Antibody substitutions around an aspartate in a Bordetella DUF1508 protein

An aspartate on a strand of the target, a DUF1508 domain-containing protein from Bordetella, lay at the center of this site, with a pair of tyrosines just along the chain. The binder was an antibody Fv. All structures and all shifts in binding came from computation, and none was checked by experiment.

The target sequence, possibly a single domain of the protein: MGEAETDWRQADDYYWAGAPGWTICRVWVGGAYRYELWHTRDGVGRMVGSRASFQGAVALFEQQAKG

The starting antibody: VH: EVQLVESGGGLVQPGGSLRLSCAASGFTFSDYSIHWVRQAPGKGLEWVARILPRIGGTNYADSVKGRFTISADTSKNTAYLQMNSLRAEDTAVYYCARMVARGDEKSRAYWGQGTLVTVSS VL: DIQMTQSPSSLSASVGDRVTITCRASQDISDALAWYQQKPGKAPKLLIYSASTLQSGVPSRFSGSGSGTDFTLTISSLQPEDFATYYCQQGFRLPPTFGQGTKVEIK

Modelled complex:
Amino acid sequence: MGEAETDWRQADDYYWAGAPGWTICRVWVGGAYRYELWHTRDGVGRMVGSRASFQGAVALFEQQAKG
Amino acid sequence: EVQLVESGGGLVQPGGSLRLSCAASGFTFSDYSIHWVRQAPGKGLEWVARILPRIGGTNYADSVKGRFTISADTSKNTAYLQMNSLRAEDTAVYYCARMVARGDEKSRAYWGQGTLVTVSS
Amino acid sequence: DIQMTQSPSSLSASVGDRVTITCRASQDISDALAWYQQKPGKAPKLLIYSASTLQSGVPSRFSGSGSGTDFTLTISSLQPEDFATYYCQQGFRLPPTFGQGTKVEIK
């Protein structure tokens, strides 16, 4: 994971822009932050998963690229 | 080389409308949120609205919700703040900005010079 | 909304003084705090982000500390160019909110 070269650009405190169609957002759920990985295709977004950390959400994205 | 330039401020009567522009250059416009922050004369900073053009997401301060609309034209690298039903308390210098309070070494803050809106009869 | 309260609202100081400004959040904001400097007629300038990380190009006499609810901006040896108004700003959750400002004036 230290070798992942995905360029995640921090849009603001709450959102990161990745590869076309890919976004990570930080949400407050149940007294803790969660980092949700989203994929938008043909204007329709779906949450791929959530993790406790930004790096966890990036790792989830990288699992999709391997697949 | 990142620049944000506000325009469109001026004098307007209560109940009137005004559209502010924030022309952006030096970065991939659609990937970053643009915020509007205002400062009434002699007062502190008040966040107004934001847009993330990539996903079209918008958020507004309660004080302007329903009256102000933020939008973006990615073909012109420009964000807009449409201000309707203006009130005297909307009098302020309006800044557009990129803001990040918790970031990393690539995160930066950029602010325009501001444009003055005066709401007075 | 998360309220940010700065203290003091203003202070008078001499060149060379150590200046301390505090900012308190109405709830835990972790380290999601920025400090800005603003001079009259100018846009705010970012000094510190993530509570304690100095922005590139900002002199090392500026430092920030704190996490959770209590935060401090320190100027170790005040210089003539440091007379300005300082704001804290939280980025923990929307909407972003600012402290009311601290004006640092010549004694």

Numbering runs sequentially along each chain. Antibody residues carry HC or LC, for heavy or light chain, and all other residues are the target's.

That aspartate, Asp12, began in contact with HC Ser33, HC Arg50 and HC Val100. HC CDR3 also reached Gln10 and Asp13, while LC CDR3 met Tyr14, Arg26, Trp28 and Tyr33. Each round altered the incumbent, the best design so far, and was compared with it.

Round 1. HC A101Y, in CDR3, was predicted to diminish binding sharply. The alanine's backbone had hydrogen-bonded to Asp13, and the variant had no reliable bound structure. Such a close backbone approach may have left no room for an aromatic ring.

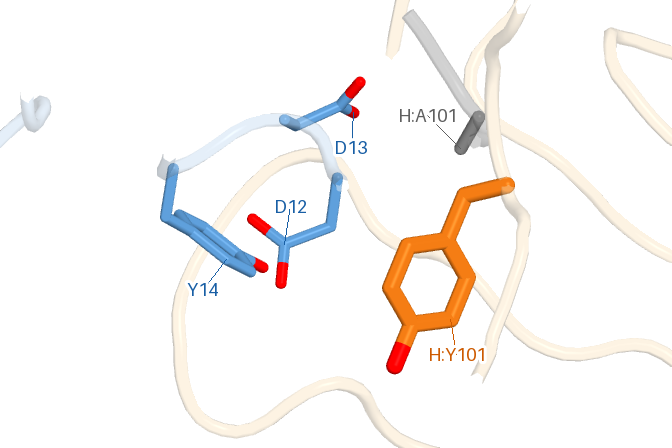
HC A101Y near Asp12, Asp13 and Tyr14, with the old side chain in gray, the new one in orange and target residues in blue. Only one of the repeated predictions is pictured each time, with dashes for its possible hydrogen bonds; some don't hold up in repeat predictions, and the text doesn't count them.

Round 2. With HC S33M, in CDR1, predicted binding fell steeply. The serine had paired backbone to backbone with Ala11, and had both hydrogen-bonded to and packed against Asp12. Methionine, which could not be placed with confidence, is longer and has no hydroxyl to offer a carboxylate.

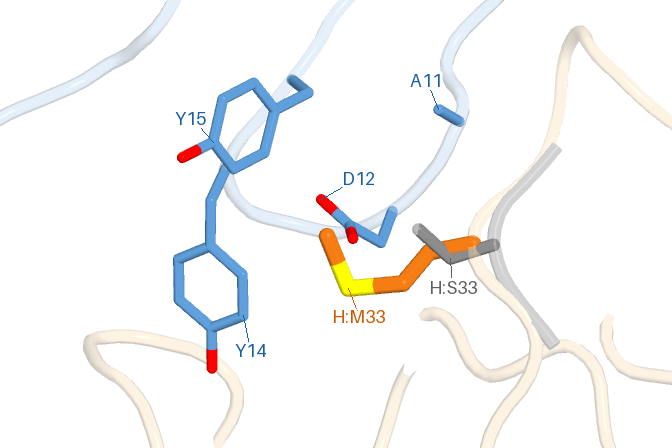
HC S33M, overlaid on the incumbent's pose, near Ala11, Asp12, Tyr14 and Tyr15.

Round 3. HC G103R, in CDR3, was also predicted to diminish binding greatly. The glycine had only grazed Gln10, yet the variant yielded no dependable complex. So faint a contact did not explain the loss, though arginine's length or charge may have disturbed the loop.

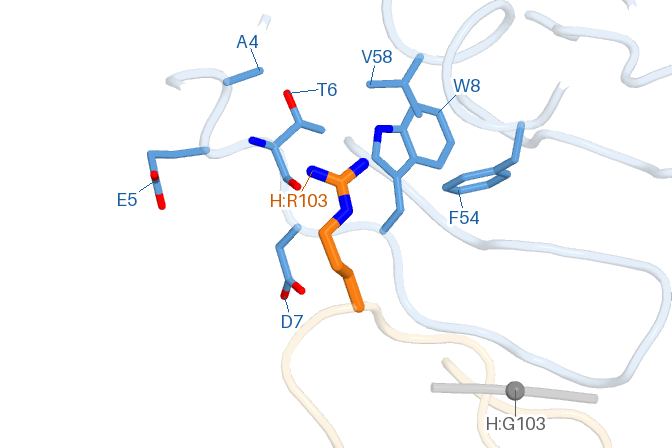
HC G103R, overlaid on the incumbent's pose, with Glu5, Thr6, Asp7 and Trp8 among the residues drawn.

Round 4. HC R54M, in CDR2, left predicted binding essentially unchanged, and the incumbent stayed. Methionine kept the packing on Ala17 but gave up arginine's hydrogen bonds to the backbone of Gly18, Ala19 and Trp22. It also removed a positive charge near Arg9, so the loss and the relief may have cancelled.

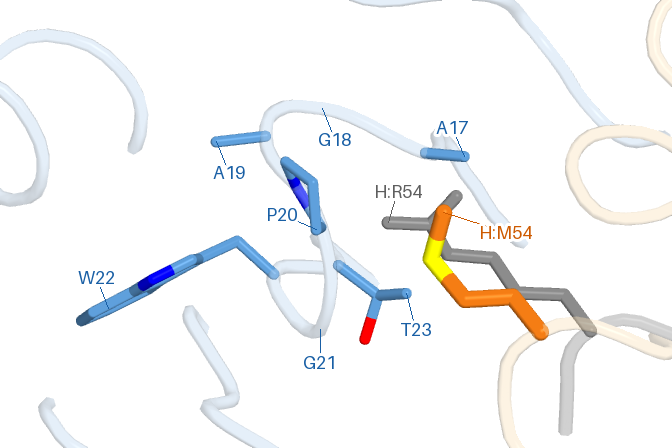
HC R54M beside the stretch from Ala17 to Thr23.

Round 5. HC R102G, in CDR3, was predicted to diminish binding. Glycine kept the backbone hydrogen bond to Asp13 but lost the one to Gln10. Neither removing a like charge near Arg26 nor added packing of HC Asp31 on Arg9 made up for it. Glycine's flexibility may have loosened a backbone that needed to hold its shape.

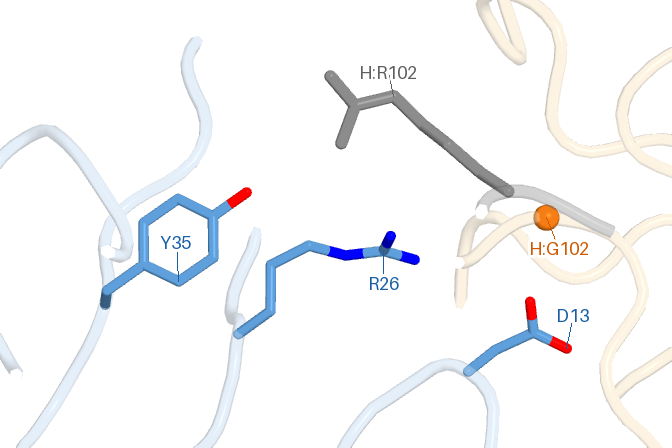
HC R102G with Asp13, Arg26 and Tyr35.

Round 6. No real change in predicted binding followed HC D104N, and it was not kept. Aspartate and asparagine alike merely brushed Gln10, suggesting that the charge at this CDR3 position mattered little.

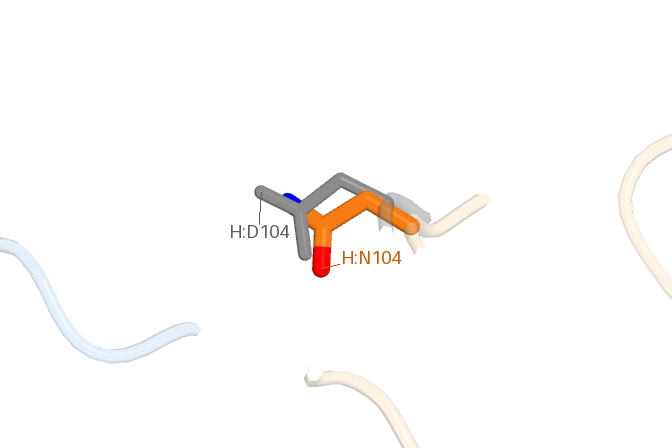
HC D104N, with no target residue near enough to be drawn.

Round 7. LC G91R, in CDR3, was predicted to diminish binding severely. The glycine's backbone had hydrogen-bonded to Arg26, and no trustworthy pose emerged with arginine. Crowding was a plausible cause, perhaps compounded by a positive charge near Arg26.

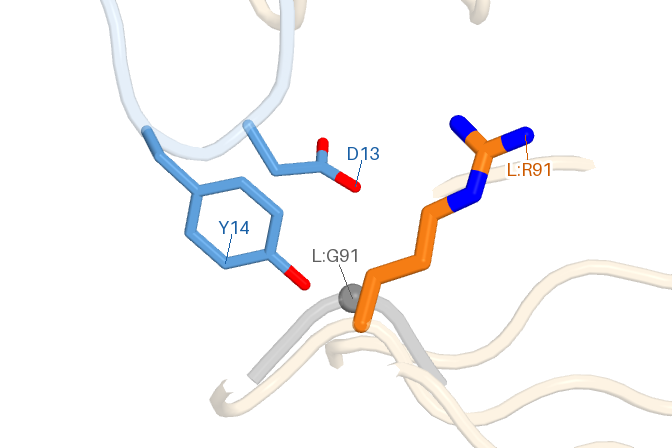
LC G91R near Asp13 and Tyr14.

Round 8. HC M99F, in CDR3, made no appreciable difference to predicted binding. Methionine had skimmed Asp12 and Asp13, and phenylalanine skimmed only Asp12. Elsewhere, HC Val100 gained packing on Asp13, and LC Gly91 and LC Leu94 gained backbone hydrogen bonds to Tyr14. These additions brought no net benefit, and the incumbent stood.

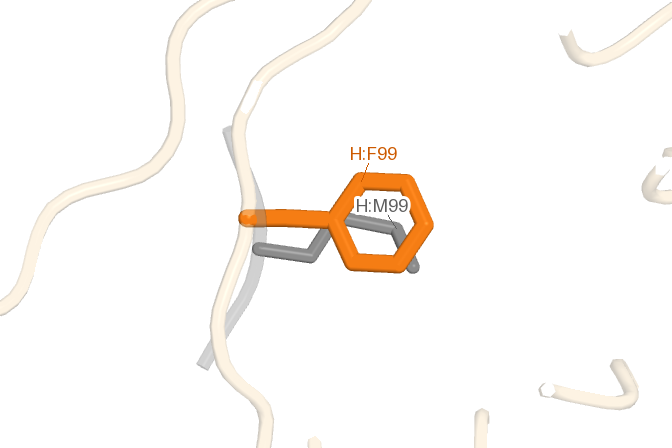
HC M99F, with no target residue within drawing range.

Round 9. A large drop in binding was predicted for HC S33Y. The serine's bonds to Ala11 and Asp12 gave way to an uncertain pose. Tyrosine has a hydroxyl, but at the far end of a ring. Together with the methionine result, this suggested that the position needed a small side chain.

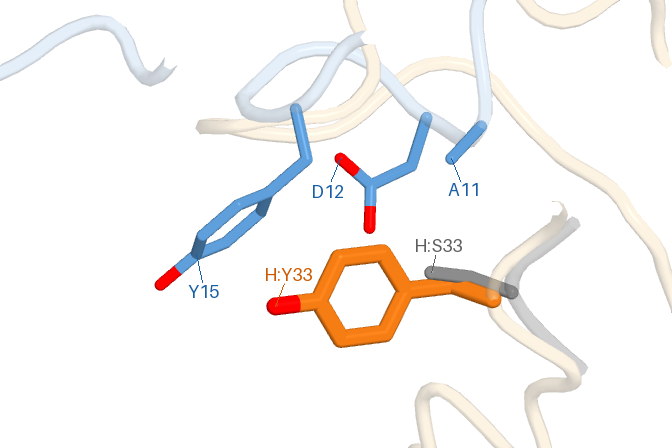
HC S33Y, overlaid on the incumbent's pose, near Ala11, Asp12 and Tyr15.

Round 10. HC V100P was predicted to diminish binding drastically. Valine had packed on Asp12, whereas the proline variant settled into no credible complex. Proline restricts the backbone and may have distorted CDR3 just before HC Ala101 and HC Arg102, whose backbones bonded to the target.

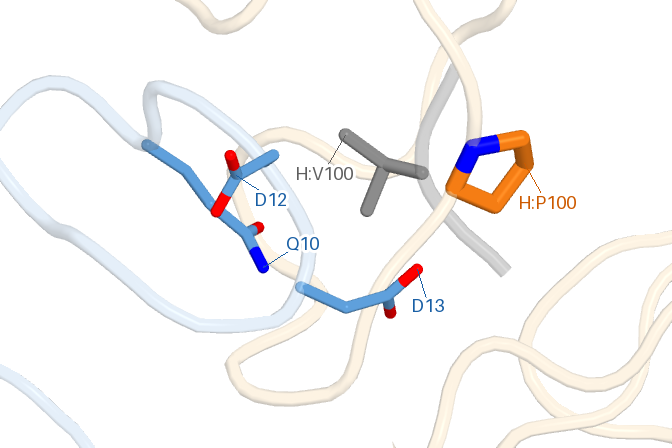
HC V100P, overlaid on the incumbent's pose, near Gln10, Asp12 and Asp13.

Round 11. HC R50K, in CDR2, was predicted to boost binding, and the variant became the incumbent. Lysine preserved the salt bridge with Asp12 while packing on Tyr14, where arginine had packed on Tyr15. Its more compact charged tip may have fitted better between the carboxylate and the aromatic rings.

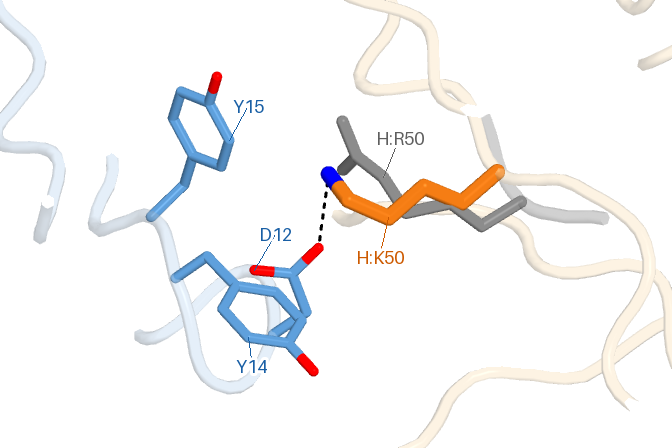
HC R50K with Asp12, Tyr14 and Tyr15.

Round 12. Repeated on the new incumbent, HC V100P was again predicted to diminish binding heavily. Valine's packing on Asp12 once more gave way to an unreliable structure, so HC Lys50 did not make proline tolerable.

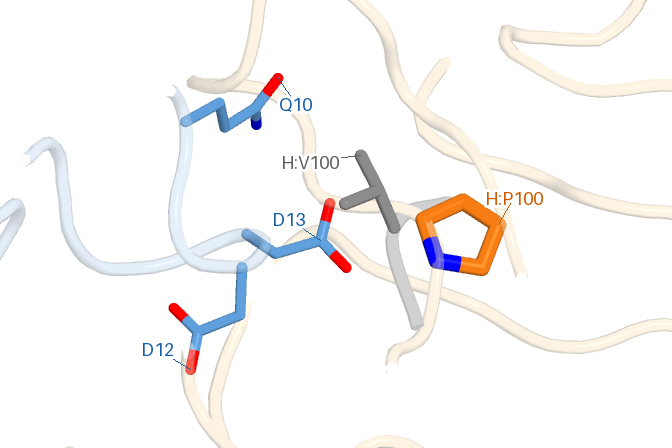
HC V100P, overlaid on the pose of the HC Lys50 design, near Gln10, Asp12 and Asp13.

Round 13. Predicted binding held about level with HC V100I, which was set aside. Isoleucine retained the packing on Asp12 and extended it to Gln10. Unlike proline, it shares valine's branched shape and backbone preferences, which probably explained the tolerance.

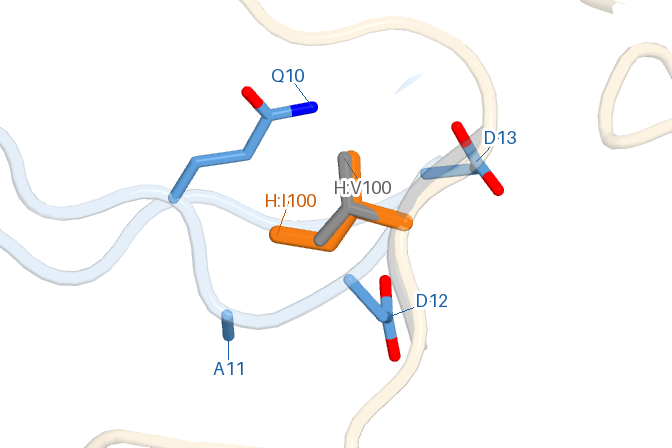
HC V100I with Gln10, Ala11, Asp12 and Asp13.

Round 14. HC G103T was predicted neither to boost nor to diminish binding noticeably, leaving the incumbent in place. Threonine hydrogen-bonded to Gln10, which glycine had scarcely reached, but HC Ser107 lost its own bond to that residue. The exchange looked even, and it suggested that this position accepted a modest side chain despite the arginine result.

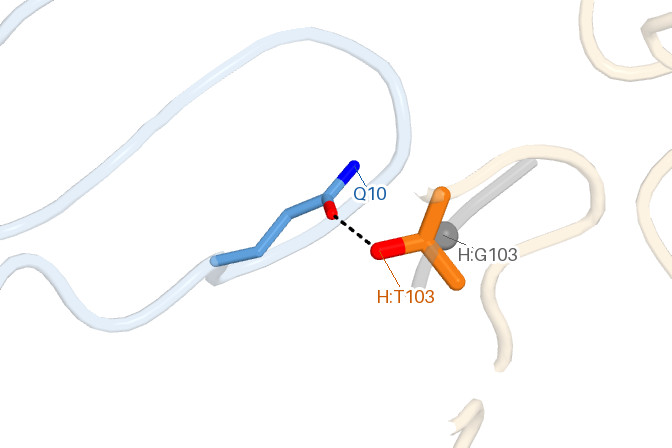
HC G103T beside Gln10.

Round 15. HC A101N was predicted to diminish binding substantially. Alanine had supplied a backbone hydrogen bond to Asp13, but asparagine, like tyrosine before it, produced no convincing complex. Even a medium-sized polar group seemed too much here.

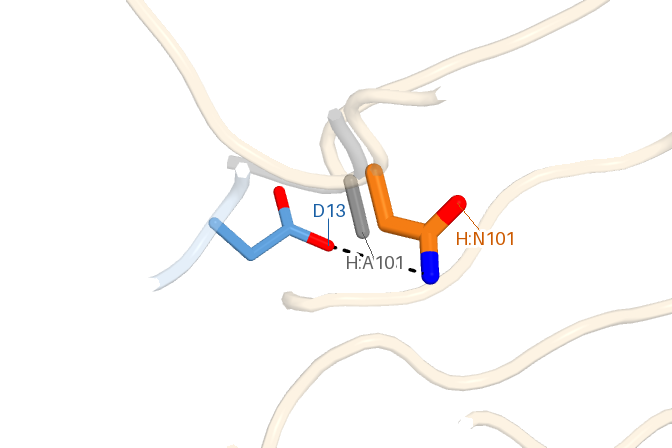
HC A101N beside Asp13.

Round 16. For LC G91Y, the prediction was a major loss of binding. Glycine's backbone bond to Arg26 had no counterpart that could be modelled reliably. Since neutral tyrosine fared as poorly as arginine, bulk or a need for glycine's backbone freedom was a likelier explanation than charge.

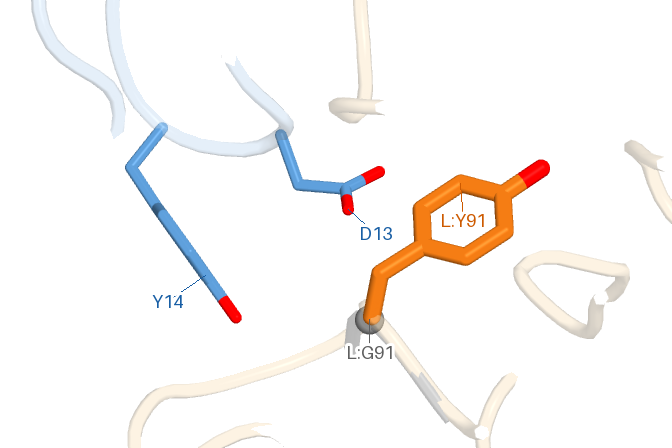
LC G91Y, overlaid on the incumbent's pose, near Asp13 and Tyr14.

Round 17. HC L52P, in CDR2, was predicted to boost binding and was carried forward. Leucine had packed on Ala11 and Tyr15, and proline kept only Tyr15. However, HC Tyr32 now packed on Ala11, and HC His35 hydrogen-bonded to and packed against Asp12. HC Arg54 moved away from the like charge of Arg9, giving up its contacts with Ala17 and Gly18. The smaller, more rigid residue may have reshaped CDR2 and let CDR1 settle closer to the target's strand.

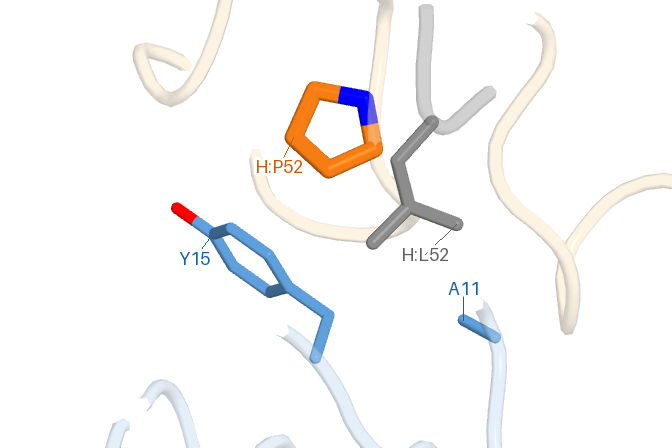
HC L52P with Ala11 and Tyr15.

The best design overall combined HC R50K and HC L52P. It had a confidently modelled interface and was predicted to bind far better than the starting antibody.

Its sequence: VH: EVQLVESGGGLVQPGGSLRLSCAASGFTFSDYSIHWVRQAPGKGLEWVAKIPPRIGGTNYADSVKGRFTISADTSKNTAYLQMNSLRAEDTAVYYCARMVARGDEKSRAYWGQGTLVTVSS VL: DIQMTQSPSSLSASVGDRVTITCRASQDISDALAWYQQKPGKAPKLLIYSASTLQSGVPSRFSGSGSGTDFTLTISSLQPEDFATYYCQQGFRLPPTFGQGTKVEIK

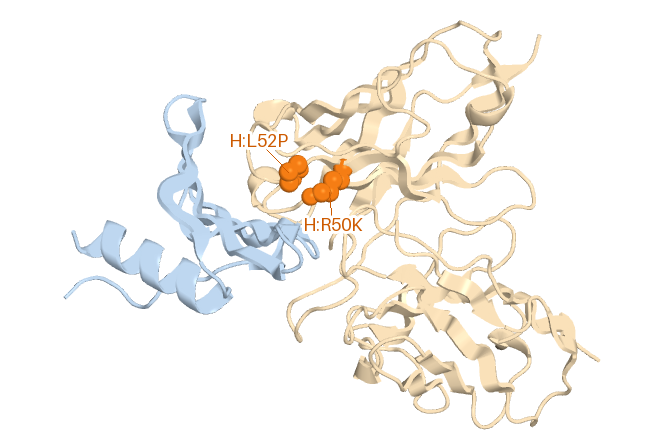
The whole final complex, with the target in pale blue, the antibody in pale orange and the side chains that differ from the start as orange spheres.

What this target wanted, by these predictions, was a close fit around Asp12. They favored a small serine at HC 33, a positive charge at HC 50, with lysine ahead of arginine, and valine or isoleucine at HC 100, with HC His35 adding a hydrogen bond. Proline was favored at HC 52, against Tyr15. Backbone hydrogen bonds from HC Ala101, HC Arg102 and LC Gly91 held Gln10, Asp13 and Arg26. Untested but persistent contacts included the salt bridge from HC Asp31 to Arg9 and the aromatic packing of LC Phe92 on Trp28 and Tyr33.

The predictions argued against larger side chains at HC 33, HC 101 and LC 91, and against proline at HC 100, glycine at HC 102 and arginine at HC 103. They were indifferent to the substitutions tried at HC 54, HC 99 and HC 104. Overall, they favored compact residues that preserved the close backbone approach, and extra contacts alone did not assure a gain.